Interviewer: The target is 2,3-bisphosphoglycerate-dependent phosphoglycerate mutase from Bacillota.

Target sequence: MTTIYFVRHAEPNYDNHDDLTRELTAKGLEDAKKVTEFLKDKGIQVAYSSPYKRAVDTIKDFTDKVGLEIQLETDFRERAVGAWVENFREYAMRQWSDFDYKLSGGECLREVQERNIRALQNVLKENDGKTLVIGTHGTALSTIINYYRPEFGYEDFLRIKDVMPWIVRFTFNDEECKMIEEIPTWSENHD

Starting minibinder: SEEEAYEAFIRSLTPEELRVLKAVESGEPLSEEDQRIFEEIKDRAENEPQYRGAMRYYYKWNDA

Computed backbone of the complex, before any changes:
Amino acid sequence: MTTIYFVRHAEPNYDNHDDLTRELTAKGLEDAKKVTEFLKDKGIQVAYSSPYKRAVDTIKDFTDKVGLEIQLETDFRERAVGAWVENFREYAMRQWSDFDYKLSGGECLREVQERNIRALQNVLKENDGKTLVIGTHGTALSTIINYYRPEFGYEDFLRIKDVMPWIVRFTFNDEECKMIEEIPTWSENHD
Amino acid sequence: SEEEAYEAFIRSLTPEELRVLKAVESGEPLSEEDQRIFEEIKDRAENEPQYRGAMRYYYKWNDA
């Protein structure tokens, strides 16, 4: 059994317009410590991340504390929009209803899903029987979930769009996905 | 709100500016003049105080 904790990054500073280097806010760094508190007793042995600063930094407090090197994997990066969008709600709805829809210079969800699943399959082959953490992004992680649970769609994406950080635990037997569990991380999931 | 700032920015576009933005969205090649227009659109969104928050709204969706 292989266990993977996918961690969508905490709140980034949207005033930094450089996608690769956009850092976490002070609140995001505080929430990254909550990610550390959750992960510290999970027996995590290996760490991967999207190379984007916000993804790395969301798990870096944890990996530094337990002495893990973060292995960078570009294929876990976020969906590229590729152009300015007149109406983002319509754009998102279109992408989720047609996985081949994309703007010039951007990606469709099929492309995002394919590269993320390819990377995931390689991670599974290299780490059979281990417990891992993987830093990633909202749409990227949503396409991974959709691959194993095709009913995960636009309404599910909307539900999580503003949830940062967001942690999802996957359990595999070899490459077979046995379970997907969203980890409650804030008050709306607590009574 | 940032959404309101973004909507205001979009409403501020002239018909020619909107045509250029849609050409960029569709991947059409831009003439030199249209490239200059696109750069001016970007500068306005980035730098004018009445559109503060518009780029934050854009990047929230970009990062979603």

All structures and binding outcomes here are computed rather than measured.

What does K60E, in the binder's fourth helix, do in the first trial?

Designer: It is predicted to be harmless. Lysine and glutamate both rest against target Tyr14, which suggests that charge matters little to this contact. The starting design remains our reference, the best so far.

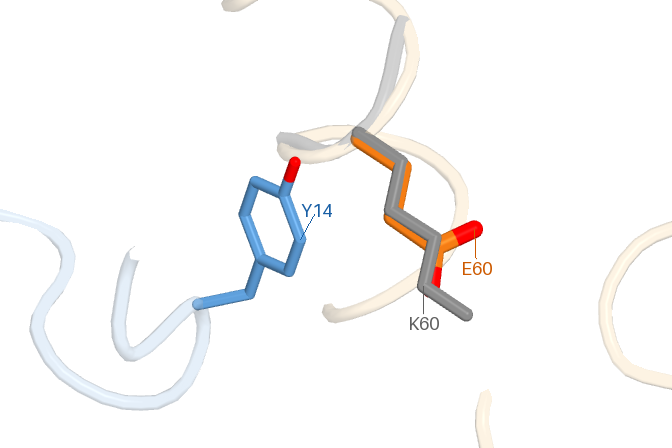
K60E beside target Tyr14, with the old side chain gray, the new one orange and target residues blue. Here and below, any dashes link polar atoms that lie close in one sampled model; a bond that most other predictions lack is treated as absent in the text.

Interviewer: And R52K, in the same helix?

Designer: The modelled interaction is about as strong as before. Neither side chain keeps steady contact with the target, and the substitution is not kept.

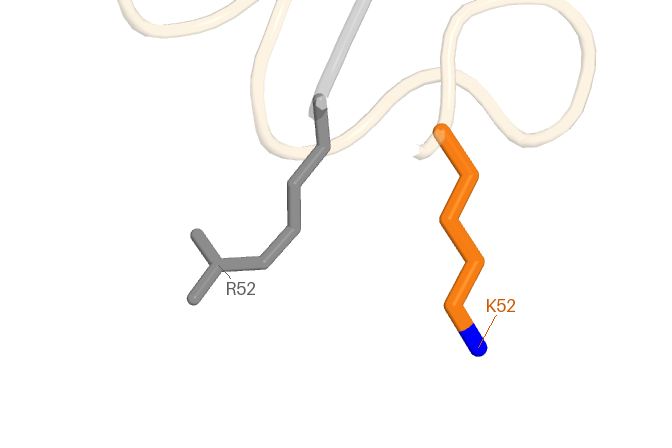
R52K, with no target residue near enough to draw.

Interviewer: What about L21T/V24R/W61H, spanning helices 2 and 4?

Designer: That gives a poorer predicted binder. Binder Trp61 lies against target Phe88, Arg89, Ala92 and Lys161, and its backbone hydrogen-bonds to Arg79; histidine keeps only Phe88. Binder Thr21 still meets target Trp84, and position 24 has little contact to lose. The smaller ring at 61 is a plausible cause, though not isolated.

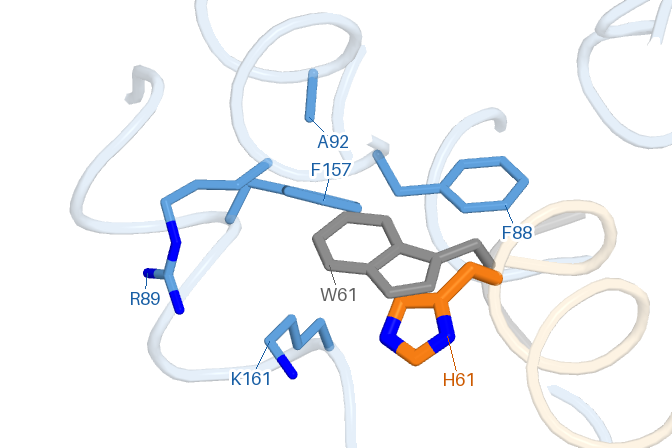
W61H among target Phe88, Arg89, Ala92, Phe157 and Lys161.

Interviewer: How does Y6N/Y59E/D63P, in helices 1 and 4, fare?

Designer: The modelled interaction gets much weaker. In the reference, binder Tyr6 engages target Val85 and Phe88, Tyr59 covers target Tyr14, His17 and Arg22, and Asp63 forms salt bridges with target Arg22 and Arg54. The variant cannot be placed reliably, so its contacts are unknown and no single substitution can be blamed.

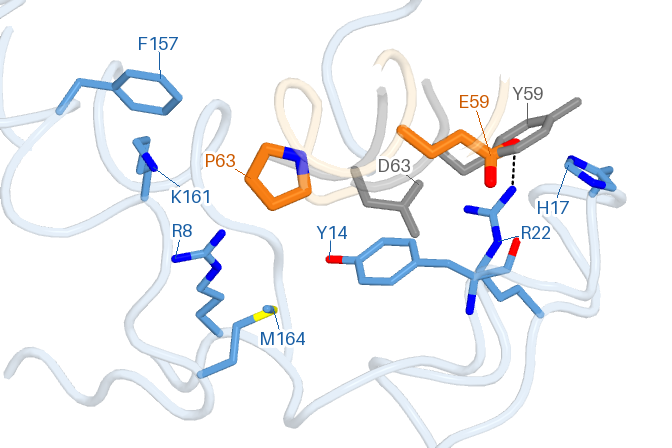
D63P and Y59E, with target residues including Tyr14, His17 and Arg22.

Interviewer: What happens with K22R, in helix 2?

Designer: Predicted binding hardly changes, so the reference stands. The binder's lysine only grazes target Glu86, and the arginine finds no lasting partner here.

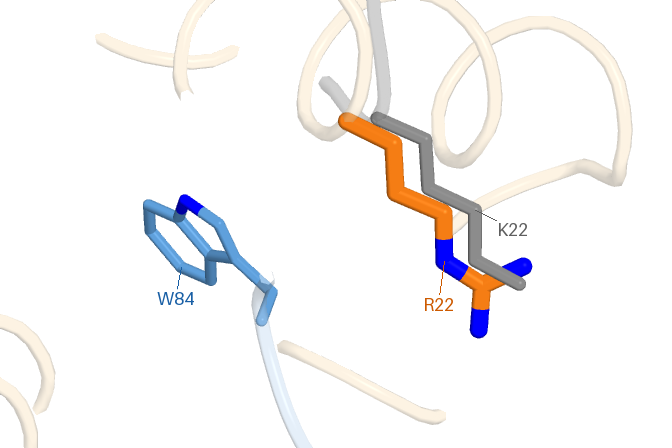
K22R near target Trp84, with the old binder laid onto the new pose.

Interviewer: And I10L, in helix 1?

Designer: It is predicted to be harmless, but is not adopted. Both isomers sit against target Glu86. Elsewhere, hydrogen bonds to the target's Val85 and Glu86 backbone appear while contacts with its Asp15, His17 and Arg79 are lost, perhaps an even trade.

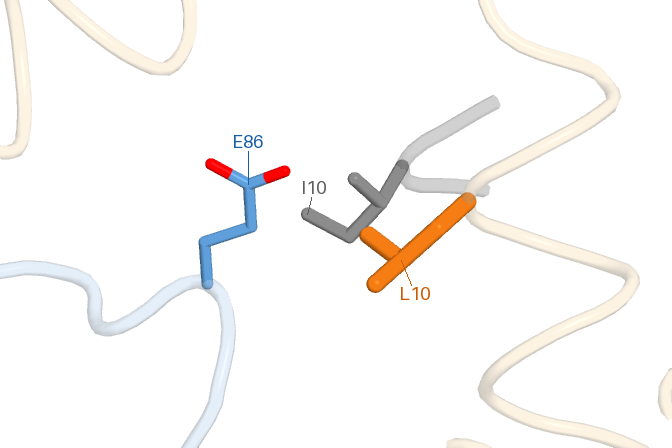
I10L beside target Glu86.

Interviewer: What comes of V24I/E25I/W61F?

Designer: Together they are predicted to be harmful. Binder Phe61 holds target Phe88 and Ala92 and adds Tyr91, but loses Arg79, Arg89 and Lys161. In helix 2, Ile25 still touches target Trp84 but lacks glutamate's hydrogen bond to the target's Glu86 backbone, while Ile24 has no steady contact. The losses at either 25 or 61 could be responsible.

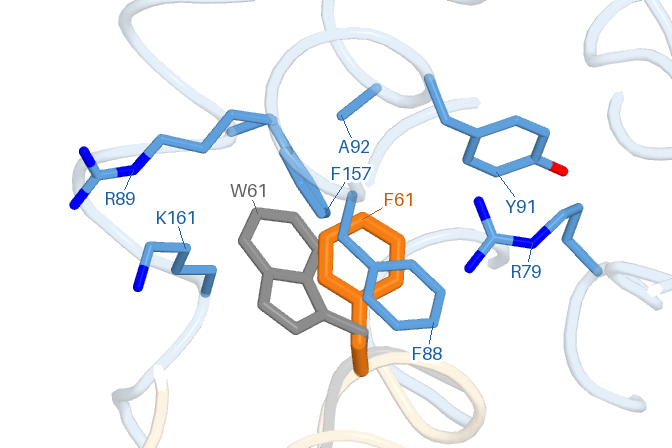
W61F, with target residues including Phe88, Arg89, Tyr91 and Ala92.

Interviewer: What does Y59F do, in helix 4?

Designer: The modelled interaction holds level. Without the hydroxyl, the ring still lies on target Tyr14 and His17, and losing target Arg22 appears to cost little.

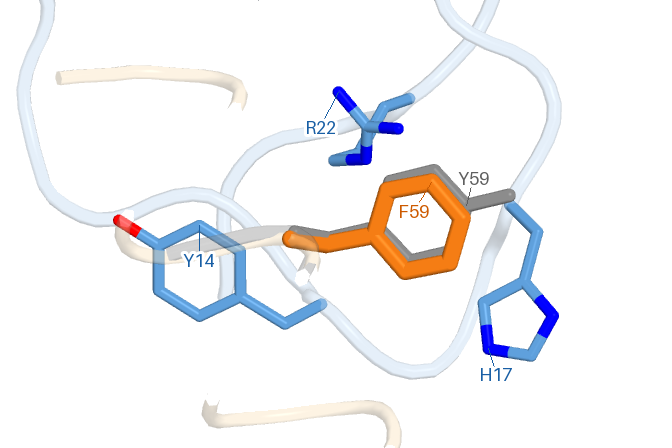
Y59F beside target Tyr14, His17 and Arg22.

Interviewer: And Y59D, at the same position?

Designer: This too is predicted to be harmless. Aspartate hydrogen-bonds to target His17 and forms a salt bridge with target Arg22, so polar contacts may make up for the missing ring. The reference keeps tyrosine.

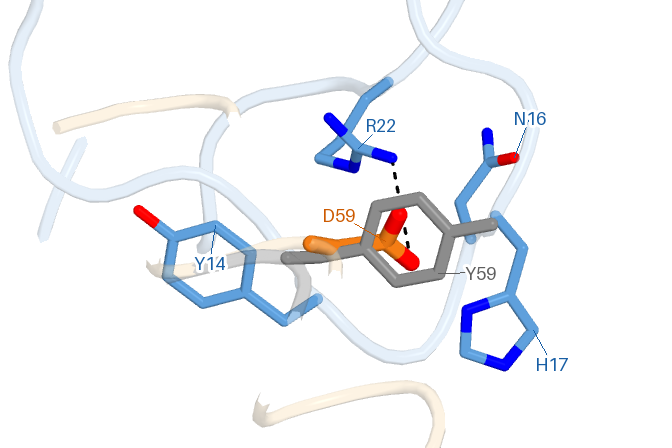
Y59D with target Tyr14, Asn16, His17 and Arg22.

Interviewer: How about F9Y/L18T/R56K, in helices 1, 2 and 4?

Designer: It is neither a better nor a poorer predicted binder, and is set aside. Binder Tyr9 stays on target Trp84, and Thr18 gives up only a faint touch on target Glu86. Lys56 keeps target Tyr14 but loses the salt bridge to target Asp15. Binder Arg52 takes that over, possibly compensating.

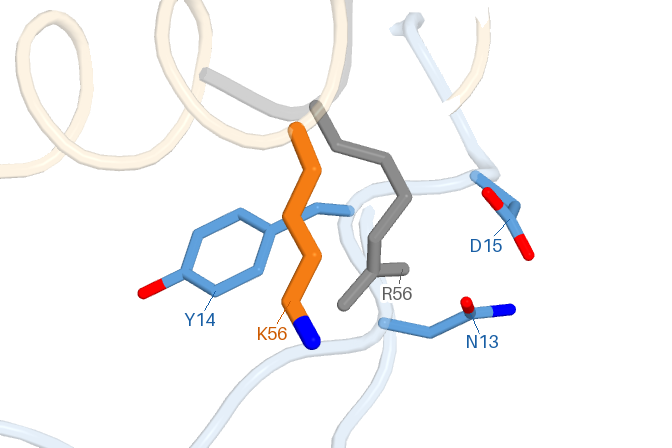
R56K near target Asn13, Tyr14 and Asp15.

Interviewer: What about K22R/V24T/E25Q, all in helix 2?

Designer: The modelled interaction gets much stronger, and this becomes the reference. Binder Arg22 now forms a salt bridge with target Glu86, which binder Leu18 also settles against. Gln25 hydrogen-bonds to the backbone of target Trp84 instead of Glu86, and its own backbone bonds to that of target Ser104. Thr24 only brushes the target.

Since K22R alone made little difference, removing the negative charge at 25 may help the arginine pair with the target's glutamate. That is an inference, and the gain belongs to the set.

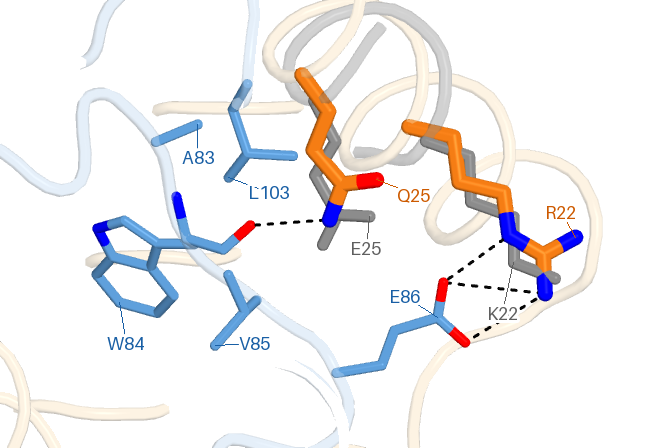
E25Q and K22R with target Ala83, Trp84, Val85, Glu86 and Leu103.

Interviewer: On that reference, what does F9W/A45P/K60Q do?

Designer: It makes a poorer predicted binder. In helix 3, Ala45 touches target Trp84, whereas proline loses the contact and may distort the helix. Binder Trp9 and Gln60 keep their partners, target Trp84 and Tyr14, but binder Tyr6 leaves target Phe88 and Gln25 loses target Ser104. Either the proline or the added bulk at 9 might lie behind this.

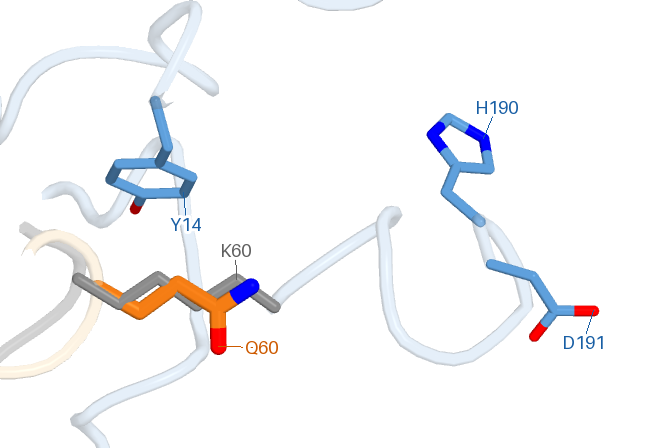
K60Q with target Tyr14, His190 and Asp191.

Interviewer: What does R52K do in this background?

Designer: Again it is predicted to be harmless, and it is not carried forward. Neither residue holds the target steadily in this comparison, and the positive charge is preserved.

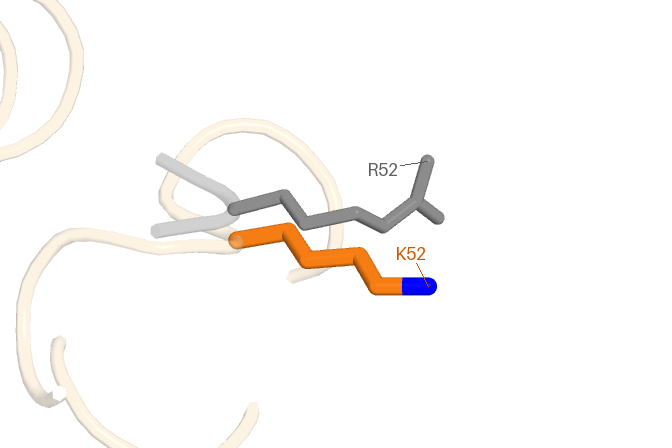
R52K, with no target residue within drawing range.

Interviewer: And E46H, in helix 3?

Designer: It is predicted to be helpful and joins the reference. Glutamate touches only target His17, while histidine contacts both His17 and Trp84. A largely neutral, flat ring probably suits these aromatic neighbours better than a carboxylate does. Binder Asp63 also gains packing against target Arg54.

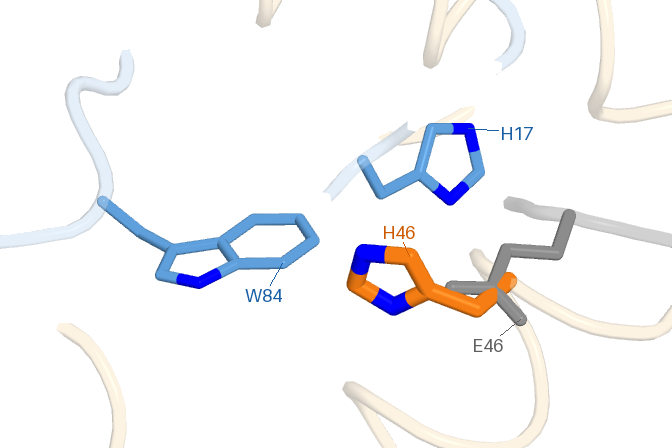
E46H with target His17 and Trp84.

Interviewer: What is the effect of Y6Q, in helix 1?

Designer: The result is a far poorer predicted binder. Glutamine keeps the hydrogen bond to the target's Val85 backbone and adds contacts with its Trp84 and Glu86, but leaves Phe88. The salt bridge from binder Glu3 to target Arg89 also goes, amid shifts around target Ser104. Extra hydrogen bonds apparently cannot replace the aromatic packing, which may also partly explain the trial containing Y6N.

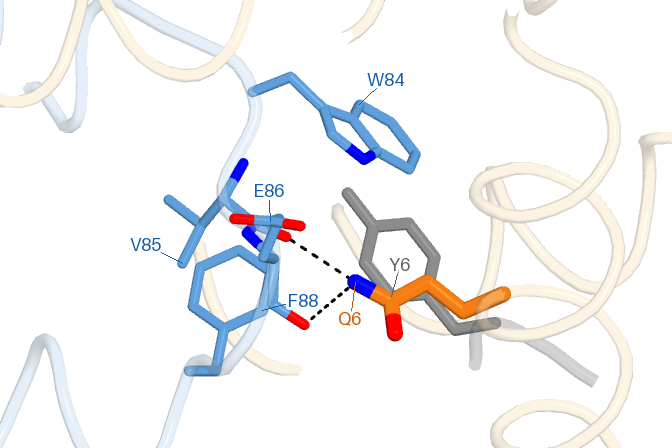
Y6Q beside target Trp84, Val85, Glu86 and Phe88.

Interviewer: How does D63I, at the end of helix 4, turn out?

Designer: The modelled interaction gets weaker. Isoleucine fits against target Pro12, Tyr14, Arg22 and Arg54, but cannot make aspartate's salt bridges to those arginines. That attraction seems to outweigh any repulsion from nearby target Asp19, and the reference keeps Asp63.

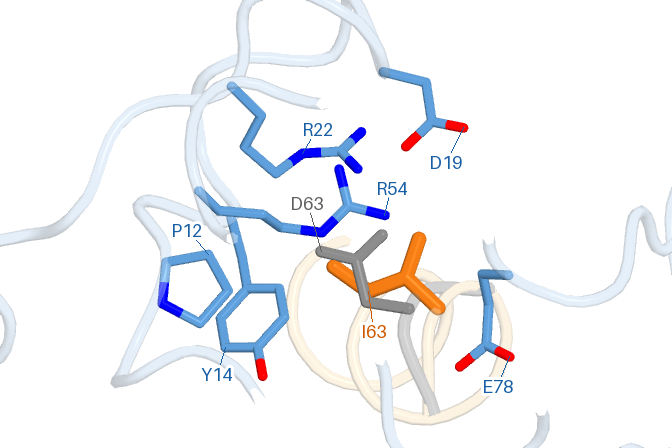
D63I, with target residues including Asp19, Arg22 and Arg54.

Interviewer: And E3D/F9R/A64P, in helix 1 and at the binder's tip?

Designer: The combination is predicted to be harmful. The shorter Asp3 loses the salt bridge to target Arg89, and Arg9 scarcely reaches target Trp84, where phenylalanine packs. Pro64 exchanges alanine's contacts, including backbone hydrogen bonds to target Thr139, for others with target Arg8, Glu78, Gly138 and Phe157. Any of these changes could contribute.

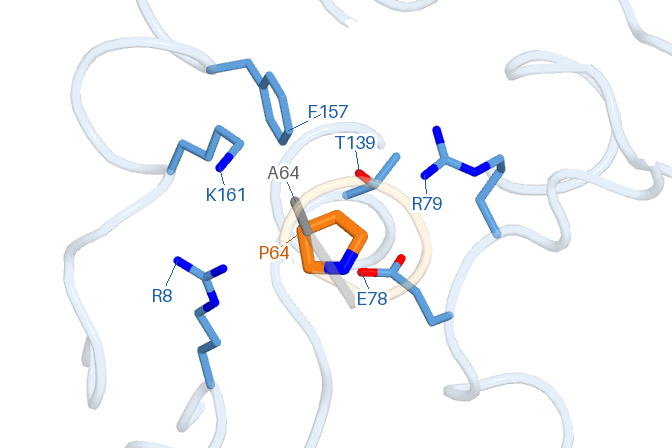
A64P, with target residues including Arg8, Glu78, Thr139 and Phe157.

Interviewer: Which design is best overall?

Designer: The one carrying K22R/V24T/E25Q/E46H. It is a far better predicted binder than the start, with a confidently modelled interface.

Its sequence: SEEEAYEAFIRSLTPEELRVLRATQSGEPLSEEDQRIFEEIKDRAHNEPQYRGAMRYYYKWNDA

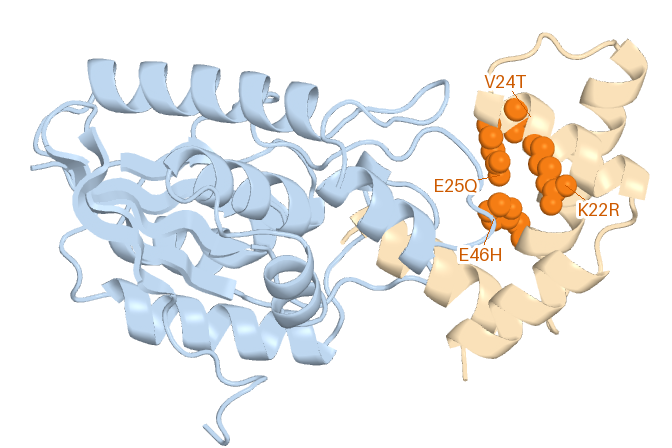
The whole final complex, with the target pale blue, the binder pale orange and side chains that differ from the start as orange spheres.

Interviewer: What does this target want from a binder?

Designer: The predictions favor surrounding the target's stretch from Trp84 to Phe88. Binder Phe9, Leu21, Ala45 and Tyr58 help enclose target Trp84, and a histidine at 46 links it to target His17. An aromatic ring at binder position 6 against target Phe88 looks especially important. In helix 2, Arg22, Thr24 and Gln25 are favored as a group, offering a positive charge to target Glu86 and a neutral amide to the nearby backbone.

At the binder's far end, the predictions favor an acid at 63 for target Arg22 and Arg54, and probably a tryptophan at 61. Positions 10, 52, 59 and 60 tolerate the single substitutions tried. The clearest things to avoid are losing the ring at 6 or the charge at 63. Smaller rings at 61 and prolines at 45, 63 or 64 are also suspect, though they appear only alongside other substitutions.